Student: One lysine stands out at this site, on a loop just ahead of two glycines and a leucine. It belongs to our target, a RelE/ParE family type II toxin from Cryosericum.

The target sequence: MRVLVKDSVYKDLLGLEKDRKRQGVLLDAAIQGISEQHSGAIKKLKGGLKNYYRLELGNIRVIYYRRGDEAIIVRIGNRKDVYR

The starting 94-residue minibinder: NEKELQGIDYSPEDLEDIILVVQDALETEKDDDIIRFKMKFLRIALETFFRNNKKRGEKVPQRFKEAHELVVKAIKDPKAREELLKFIAKNFNN

Predicted starting complex, target first:
């Protein structure tokens, strides 16, 4: 599956990780997780927003939508949890 | 159709996902009809969440109550979309 990344995601990465190398590692992990379709970490968004999915990477969530053989990453961010 | 509406049990994480989709639409989408559709979808999801939590006697986080007020306002008035977007960035990013 081909993975595309919206330009806004690079801005999201700046908010998550200050180090450029670590930003790249994180984005590569998101791309690989989507392209491999590891179903244990992927959930379809509930309701009627068809073709939207969430990938879980530890404390990071990745929102993407699927269009044919393409997956387009639209957001990457921290999961909201109790210690935040 | 009513069964489908009543069968949807959104978690806080599910709502956060939908909020992020609305944020993306407000920032990058050119088609106003698509923006409105996604905002209305978020409104319905929040209202369903509130209804289900009320039935269970459970409190809802204040940030979702405020998100609902702002999305209702933004559906009625495009000028209010900036306020919704700022609130999302402050309370749902990071």
């Amino acid at each position: 599956m081909r993975v595309l990344v919206k330009d806004s995601v690079y801005k999201d990465l700046l908010g998550l990780e200050k180090d450029r190398k670590r930003q790249g590692v994180l984005l590569d992990a998101a791309i690989q997780g989507i392209s491999e379709q590891h179903s244990g970490a992927i959930k379809k968004l509930k309701g009627g927003l068809k073709n939207y999915y969430r990938l879980e990477l530890g404390n990071i969530r990745v929102i993407y939508y699927r269009r044919g053989d393409e997956a387009i990453i639209v957001r990457i961010g921290n999961r909201k949890d109790v210690y935040r | 159709n009513e069964k489908e509406l009543q069968g949807i049990d959104y978690s806080p994480e599910d709502l956060e996902d939908i909020i992020l989709v609305v944020q993306d639409a407000l920032e990058t989408e050119k088609d106003d009809d698509i923006i409105r559709f996604k905002m209305k979808f978020l409104r319905i999801a929040l209202e369903t969440f509130f209804r289900n939590n009320k039935k269970r006697g459970e409190k809802v986080p204040q940030r979702f109550k405020e998100a609902h007020e702002l999305v209702v306002k933004a559906i009625k008035d495009p000028k209010a979309r900036e306020e919704l977007l700022k609130f999302i960035a402050k309370n749902f990013n990071n």

Tutor: That is target K46, and nearby strands display R54, R61 and R75. The binder's second helix lies across them. All structures and binding changes here are computed, with no measurement to confirm them. Each candidate carries mutations in the binder and is compared with the reference, the best design so far.

Student: Does L20S with K38P reduce the predicted affinity?

Tutor: No, it stays about the same. In helix 2, L20 rests against target R61, while serine hydrogen-bonds to it and touches R75. In helix 3, proline gives up K38's hydrogen bond and packing with target Y52. Gains and losses may cancel, and the reference stays.

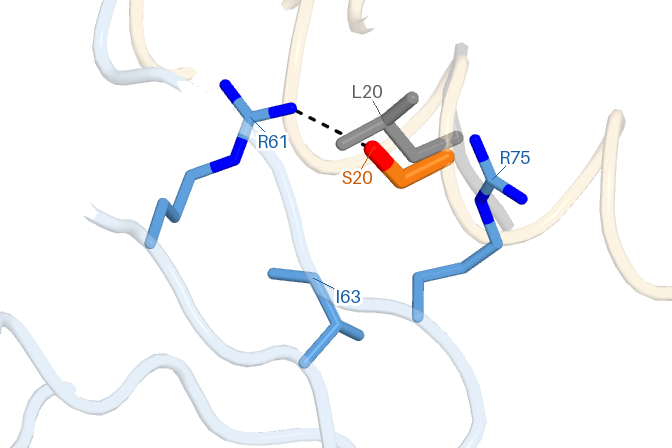
L20S near target R61, I63 and R75, with the old side chain gray, the new one orange and target residues blue. Each close-up shows one of several predicted models, with close polar atoms joined by dashes; some don't hold up in repeat predictions, and the text doesn't count them.

Student: Does L20S with F41K compromise binding?

Tutor: Yes, severely: the prediction finds no reliable bound arrangement. F41, in helix 3, covers target G47, G48 and L49. Losing that aromatic cover may matter, but so may the pairing with serine.

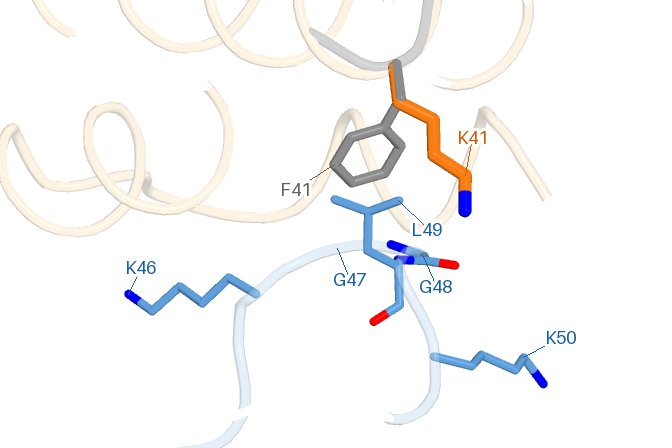
F41K, overlaid on the earlier pose, near target K46, G47, G48 and L49.

Student: Assuming E13R with K38Y were built, would it beat the reference?

Tutor: Probably not; it is predicted to fall far short, with no convincing docking. Binder E13, in helix 2, forms a salt bridge with target R79, which arginine would plausibly repel. Tyrosine also replaces the lysine that bonds to target Y52, so the blame cannot be assigned.

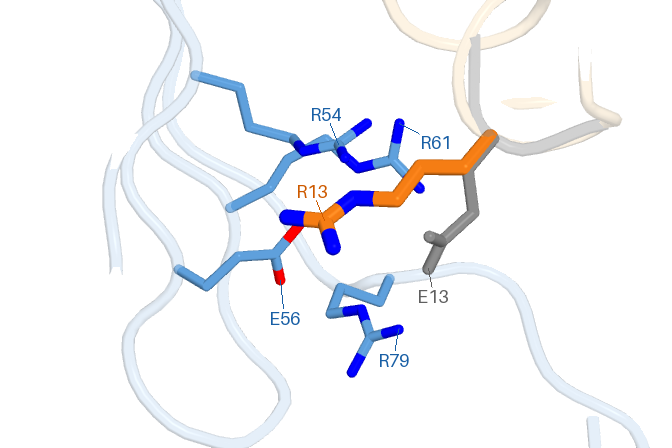
E13R, overlaid on the earlier pose, near target R54, E56, R61 and R79.

Student: Claim: E13D and the reference bind about equally. True or false?

Tutor: False; the candidate is predicted to bind better. Glutamate reaches target R79 but sits near the like-charged E56. Aspartate, one carbon shorter, escapes that neighbor, bridges both R61 and R79, and adds a backbone hydrogen bond with R61. The shorter reach seems to place the charge better. E13D is carried forward in the new reference.

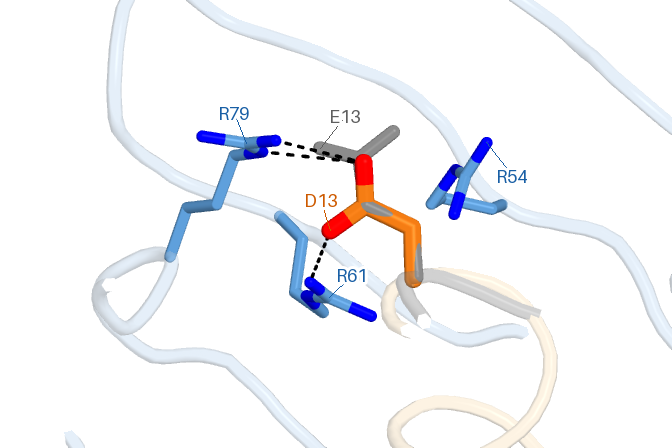
E13D among target R54, R61 and R79.

Student: Does D13W with V21M reduce the modelled affinity?

Tutor: Yes, drastically, and no dependable complex emerges. Tryptophan cannot make aspartate's two salt bridges, and methionine lengthens a helix 2 side chain tucked against target L49 and Y52. Either could be responsible.

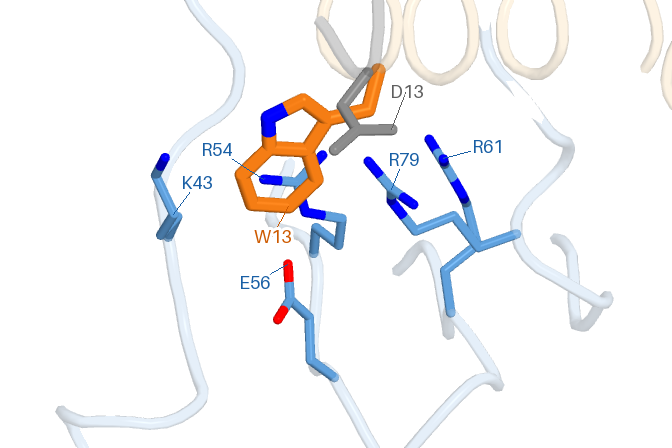
D13W, overlaid on the earlier pose, near target R54, E56, R61 and R79.

Student: Does P61A compromise binding?

Tutor: No, it matches the reference in the prediction. This binder loop proline leans on target Y83, whereas alanine makes no lasting contact. Binder R63 also loses a hydrogen bond to the backbone of target V82. This edge of the interface appears to contribute little. Proline stays.

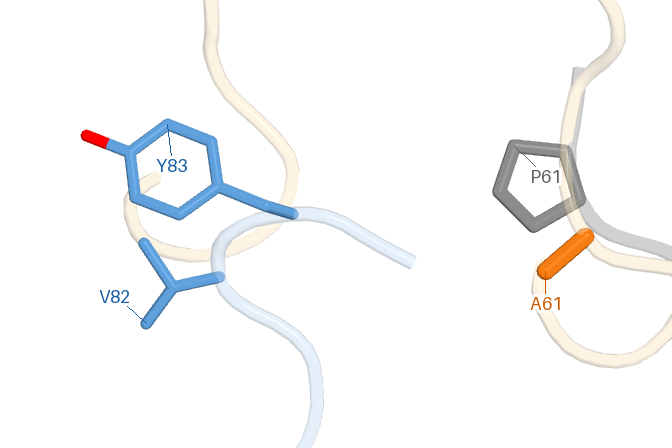
P61A beside target V82 and Y83.

Student: If V21I with F92Y were built, would it bind better?

Tutor: Probably not; they are expected to be even. Isoleucine keeps valine's contacts with target L49 and Y52 and adds L45 and I63, though binder L20 and Q23 lose some packing. In helix 5, either aromatic at position 92 only grazes target K80. Neither mutation is kept.

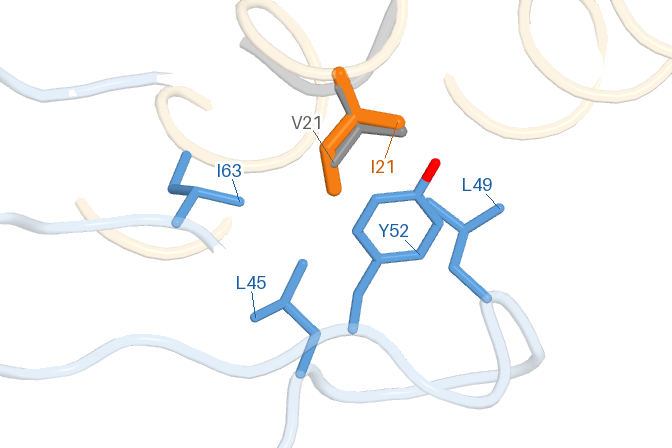
V21I among target L45, L49, Y52 and I63.

Student: Claim: N93E binds about as well as the reference. True or false?

Tutor: False; it is predicted to bind worse. In the binder's tail, N93 hydrogen-bonds to target R75. Glutamate makes that a salt bridge and adds a backbone bond with target K80, but it also approaches target D12. That repulsion may outweigh the gains.

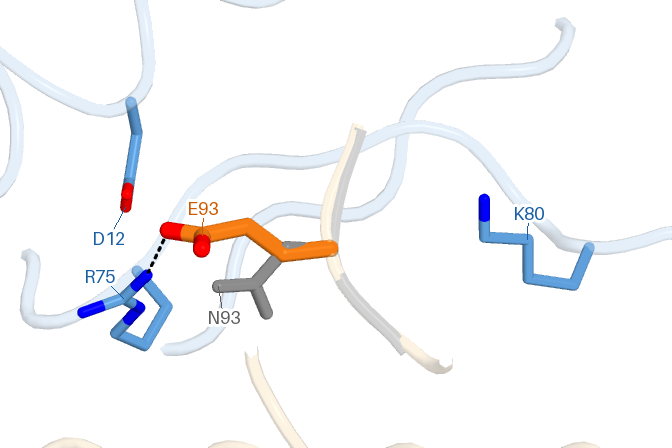
N93E near target D12, R75 and K80.

Student: Does L20M reduce the computed affinity?

Tutor: No, it leaves it about as is. Leucine touches target R61 and I63, and the longer methionine also reaches R75 and I76. Meanwhile binder N93 loses its bond to R75, perhaps offsetting the extra packing. Leucine stays.

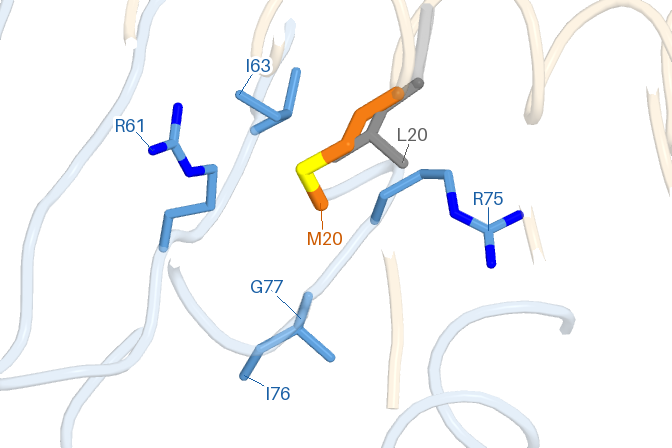
L20M against target R61, I63, R75 and I76.

Student: Does D9S with L20V compromise binding?

Tutor: Yes, the prediction is weaker. Loop position 9 bonds to target K46 through the backbone, which serine preserves, though a negative charge is gone. Valine keeps target I63 and gains R75 but leaves R61. Serine at 20 is tolerated alongside K38P, so small size alone is a poor explanation, and the two mutations cannot be separated.

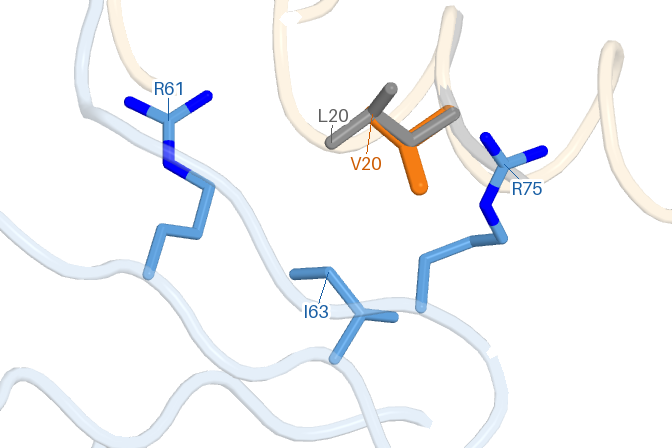
L20V near target R61, I63 and R75.

Student: Assuming P12A with D14E were built, would it beat the reference?

Tutor: Probably not; the predictions are level. Both sit early in helix 2. Alanine only brushes target V82, where proline makes firm contact. Glutamate retains aspartate's packing and salt bridge with target K46, suggesting that either acid serves. The reference is unchanged.

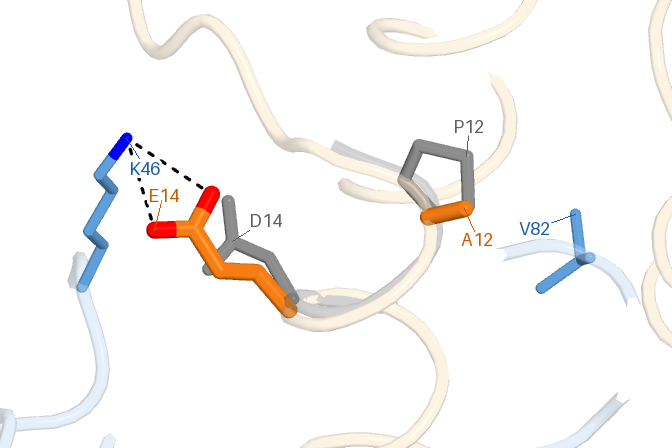
D14E and P12A with target K46 and V82.

Student: Claim: R63H and the reference bind about equally. True or false?

Tutor: True, as modelled. Binder R63, in helix 4, hydrogen-bonds to the backbone of target V82, and histidine holds no stable contact. As with P61A, that bond looks dispensable. Arginine stays.

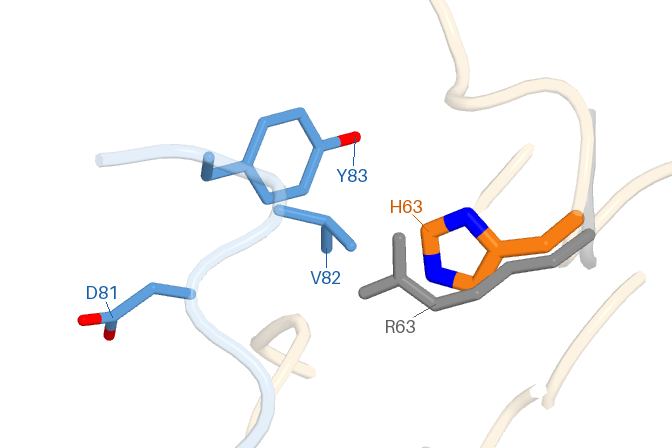
R63H near target D81, V82 and Y83.

Student: Does D14G reduce the predicted affinity?

Tutor: Yes, it does. Glycine has no side chain to pack or pair with target K46, and binder D9 and Y10 lose their hold on that lysine too. A new salt bridge from D9 to target K43 evidently does not compensate. Glycine may also loosen the helix.

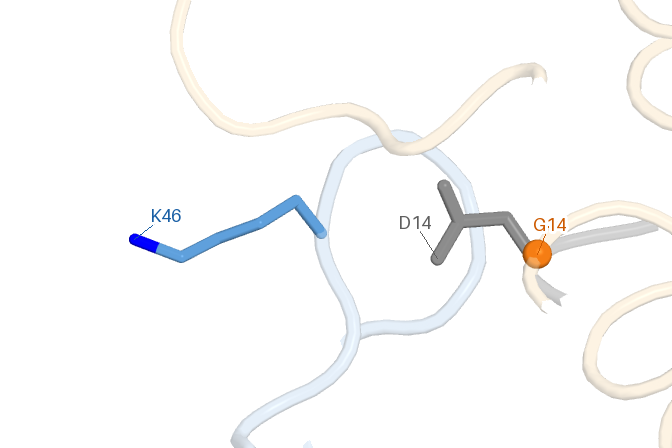
D14G beside target K46.

Student: Does D14N with F41Y compromise binding?

Tutor: Yes, according to the prediction. Asparagine still touches target K46, but a neutral hydrogen bond replaces the salt bridge. Tyrosine keeps phenylalanine's packing and adds bonds to the backbone of target K46 and G48. The missing charge would fit the D14G result, though tyrosine could share the blame.

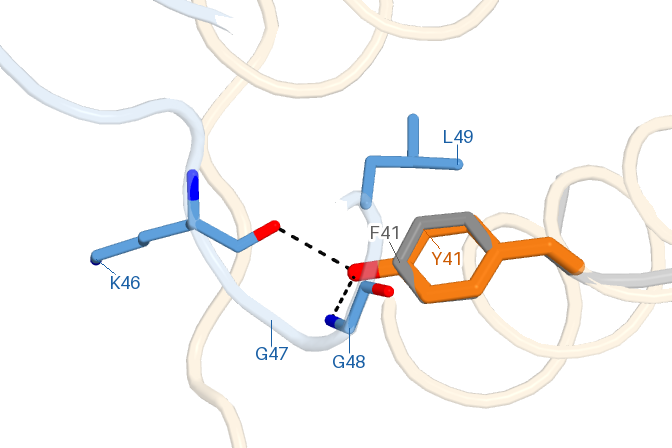
F41Y against target K46, G47, G48 and L49.

Student: If I18K were built, would it outdo the reference?

Tutor: Probably not; it is expected to fall far behind, with no credible bound pose. I18, in helix 2, sits against target L49. Lysine would put a charge into that greasy contact, on an already positive surface, which is probably costly.

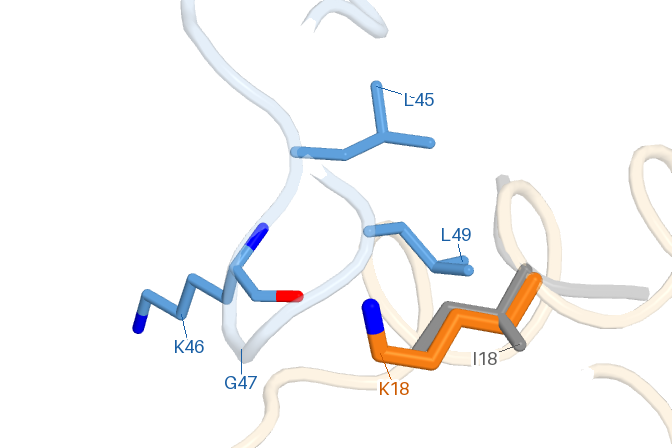
I18K, overlaid on the earlier pose, near target L45, K46, G47 and L49.

Student: Claim: K40L with F41K binds about as well as the reference. True or false?

Tutor: False; it is predicted to bind better, and both mutations join the reference. Position 40, in helix 3, has no persistent target contact before or after. K41 keeps phenylalanine's contact with target L49 but leaves G47 and G48, while binder Y10 gains G47. These contacts do not really explain the gain, and neither mutation can take sole credit. F41K fares very badly with L20S in the starting design, so its effect seems to depend on context.

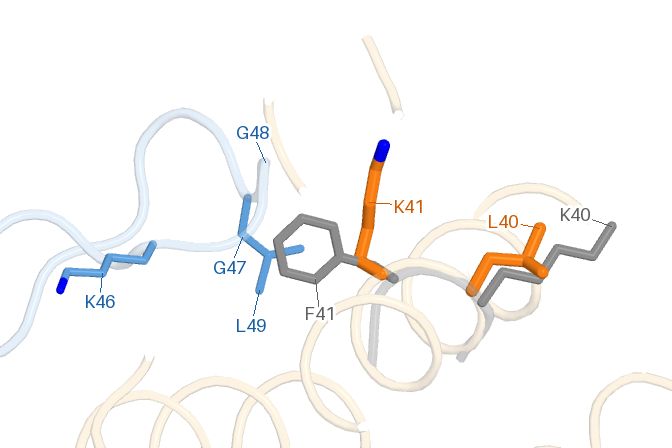
F41K and K40L near target K46, G47, G48 and L49.

Student: Does V21F reduce the modelled affinity?

Tutor: Yes, sharply. Phenylalanine touches target L49 and Y52 just as valine does, but binder K38 loses its packing on Y52, and binder N93 loses its bonds with target R75 and K80. The ring is probably too bulky for a space that accepts isoleucine, and shifts the binder.

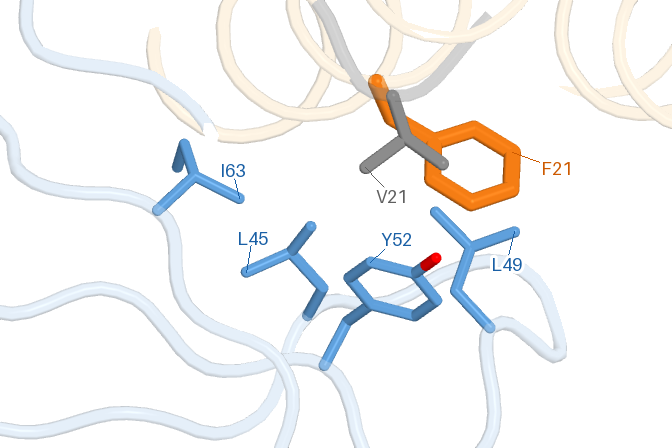
V21F among target L45, L49, Y52 and I63.

Student: Which design is best overall?

Tutor: The one with E13D, K40L and F41K. Its interface is modelled with confidence, and it is predicted to bind far better than the start.

Its sequence: NEKELQGIDYSPDDLEDIILVVQDALETEKDDDIIRFKMLKLRIALETFFRNNKKRGEKVPQRFKEAHELVVKAIKDPKAREELLKFIAKNFNN

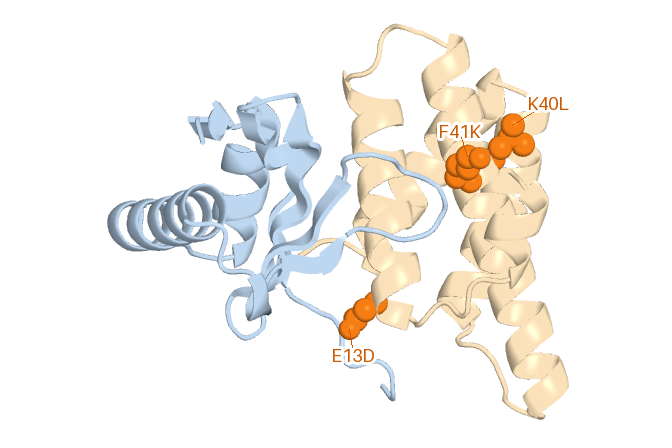
The final complex, with the target pale blue, the binder pale orange and side chains that differ from the start as orange spheres.

Student: So what does this target want from a binder?

Tutor: The predictions favor a helix that sets acids against the target's positive residues: a short aspartate at binder position 13 for R61 and R79, and either acid at 14 for K46. Binder E16, D17, D24 and E27 add salt bridges to target R61, R54, K6 and R75, though none of those acids is varied here.

They also favor modest hydrophobic side chains against target L49 and Y52: isoleucine at binder position 18, and valine or isoleucine at 21. Position 20 accepts leucine or methionine, and L40 with K41 is favored as a pair. Binder P61 and R63 matter little.

They argue against lysine at 18, an aromatic ring at 21, removing the acid at 13 or 14, and adding one at 93, close to target D12.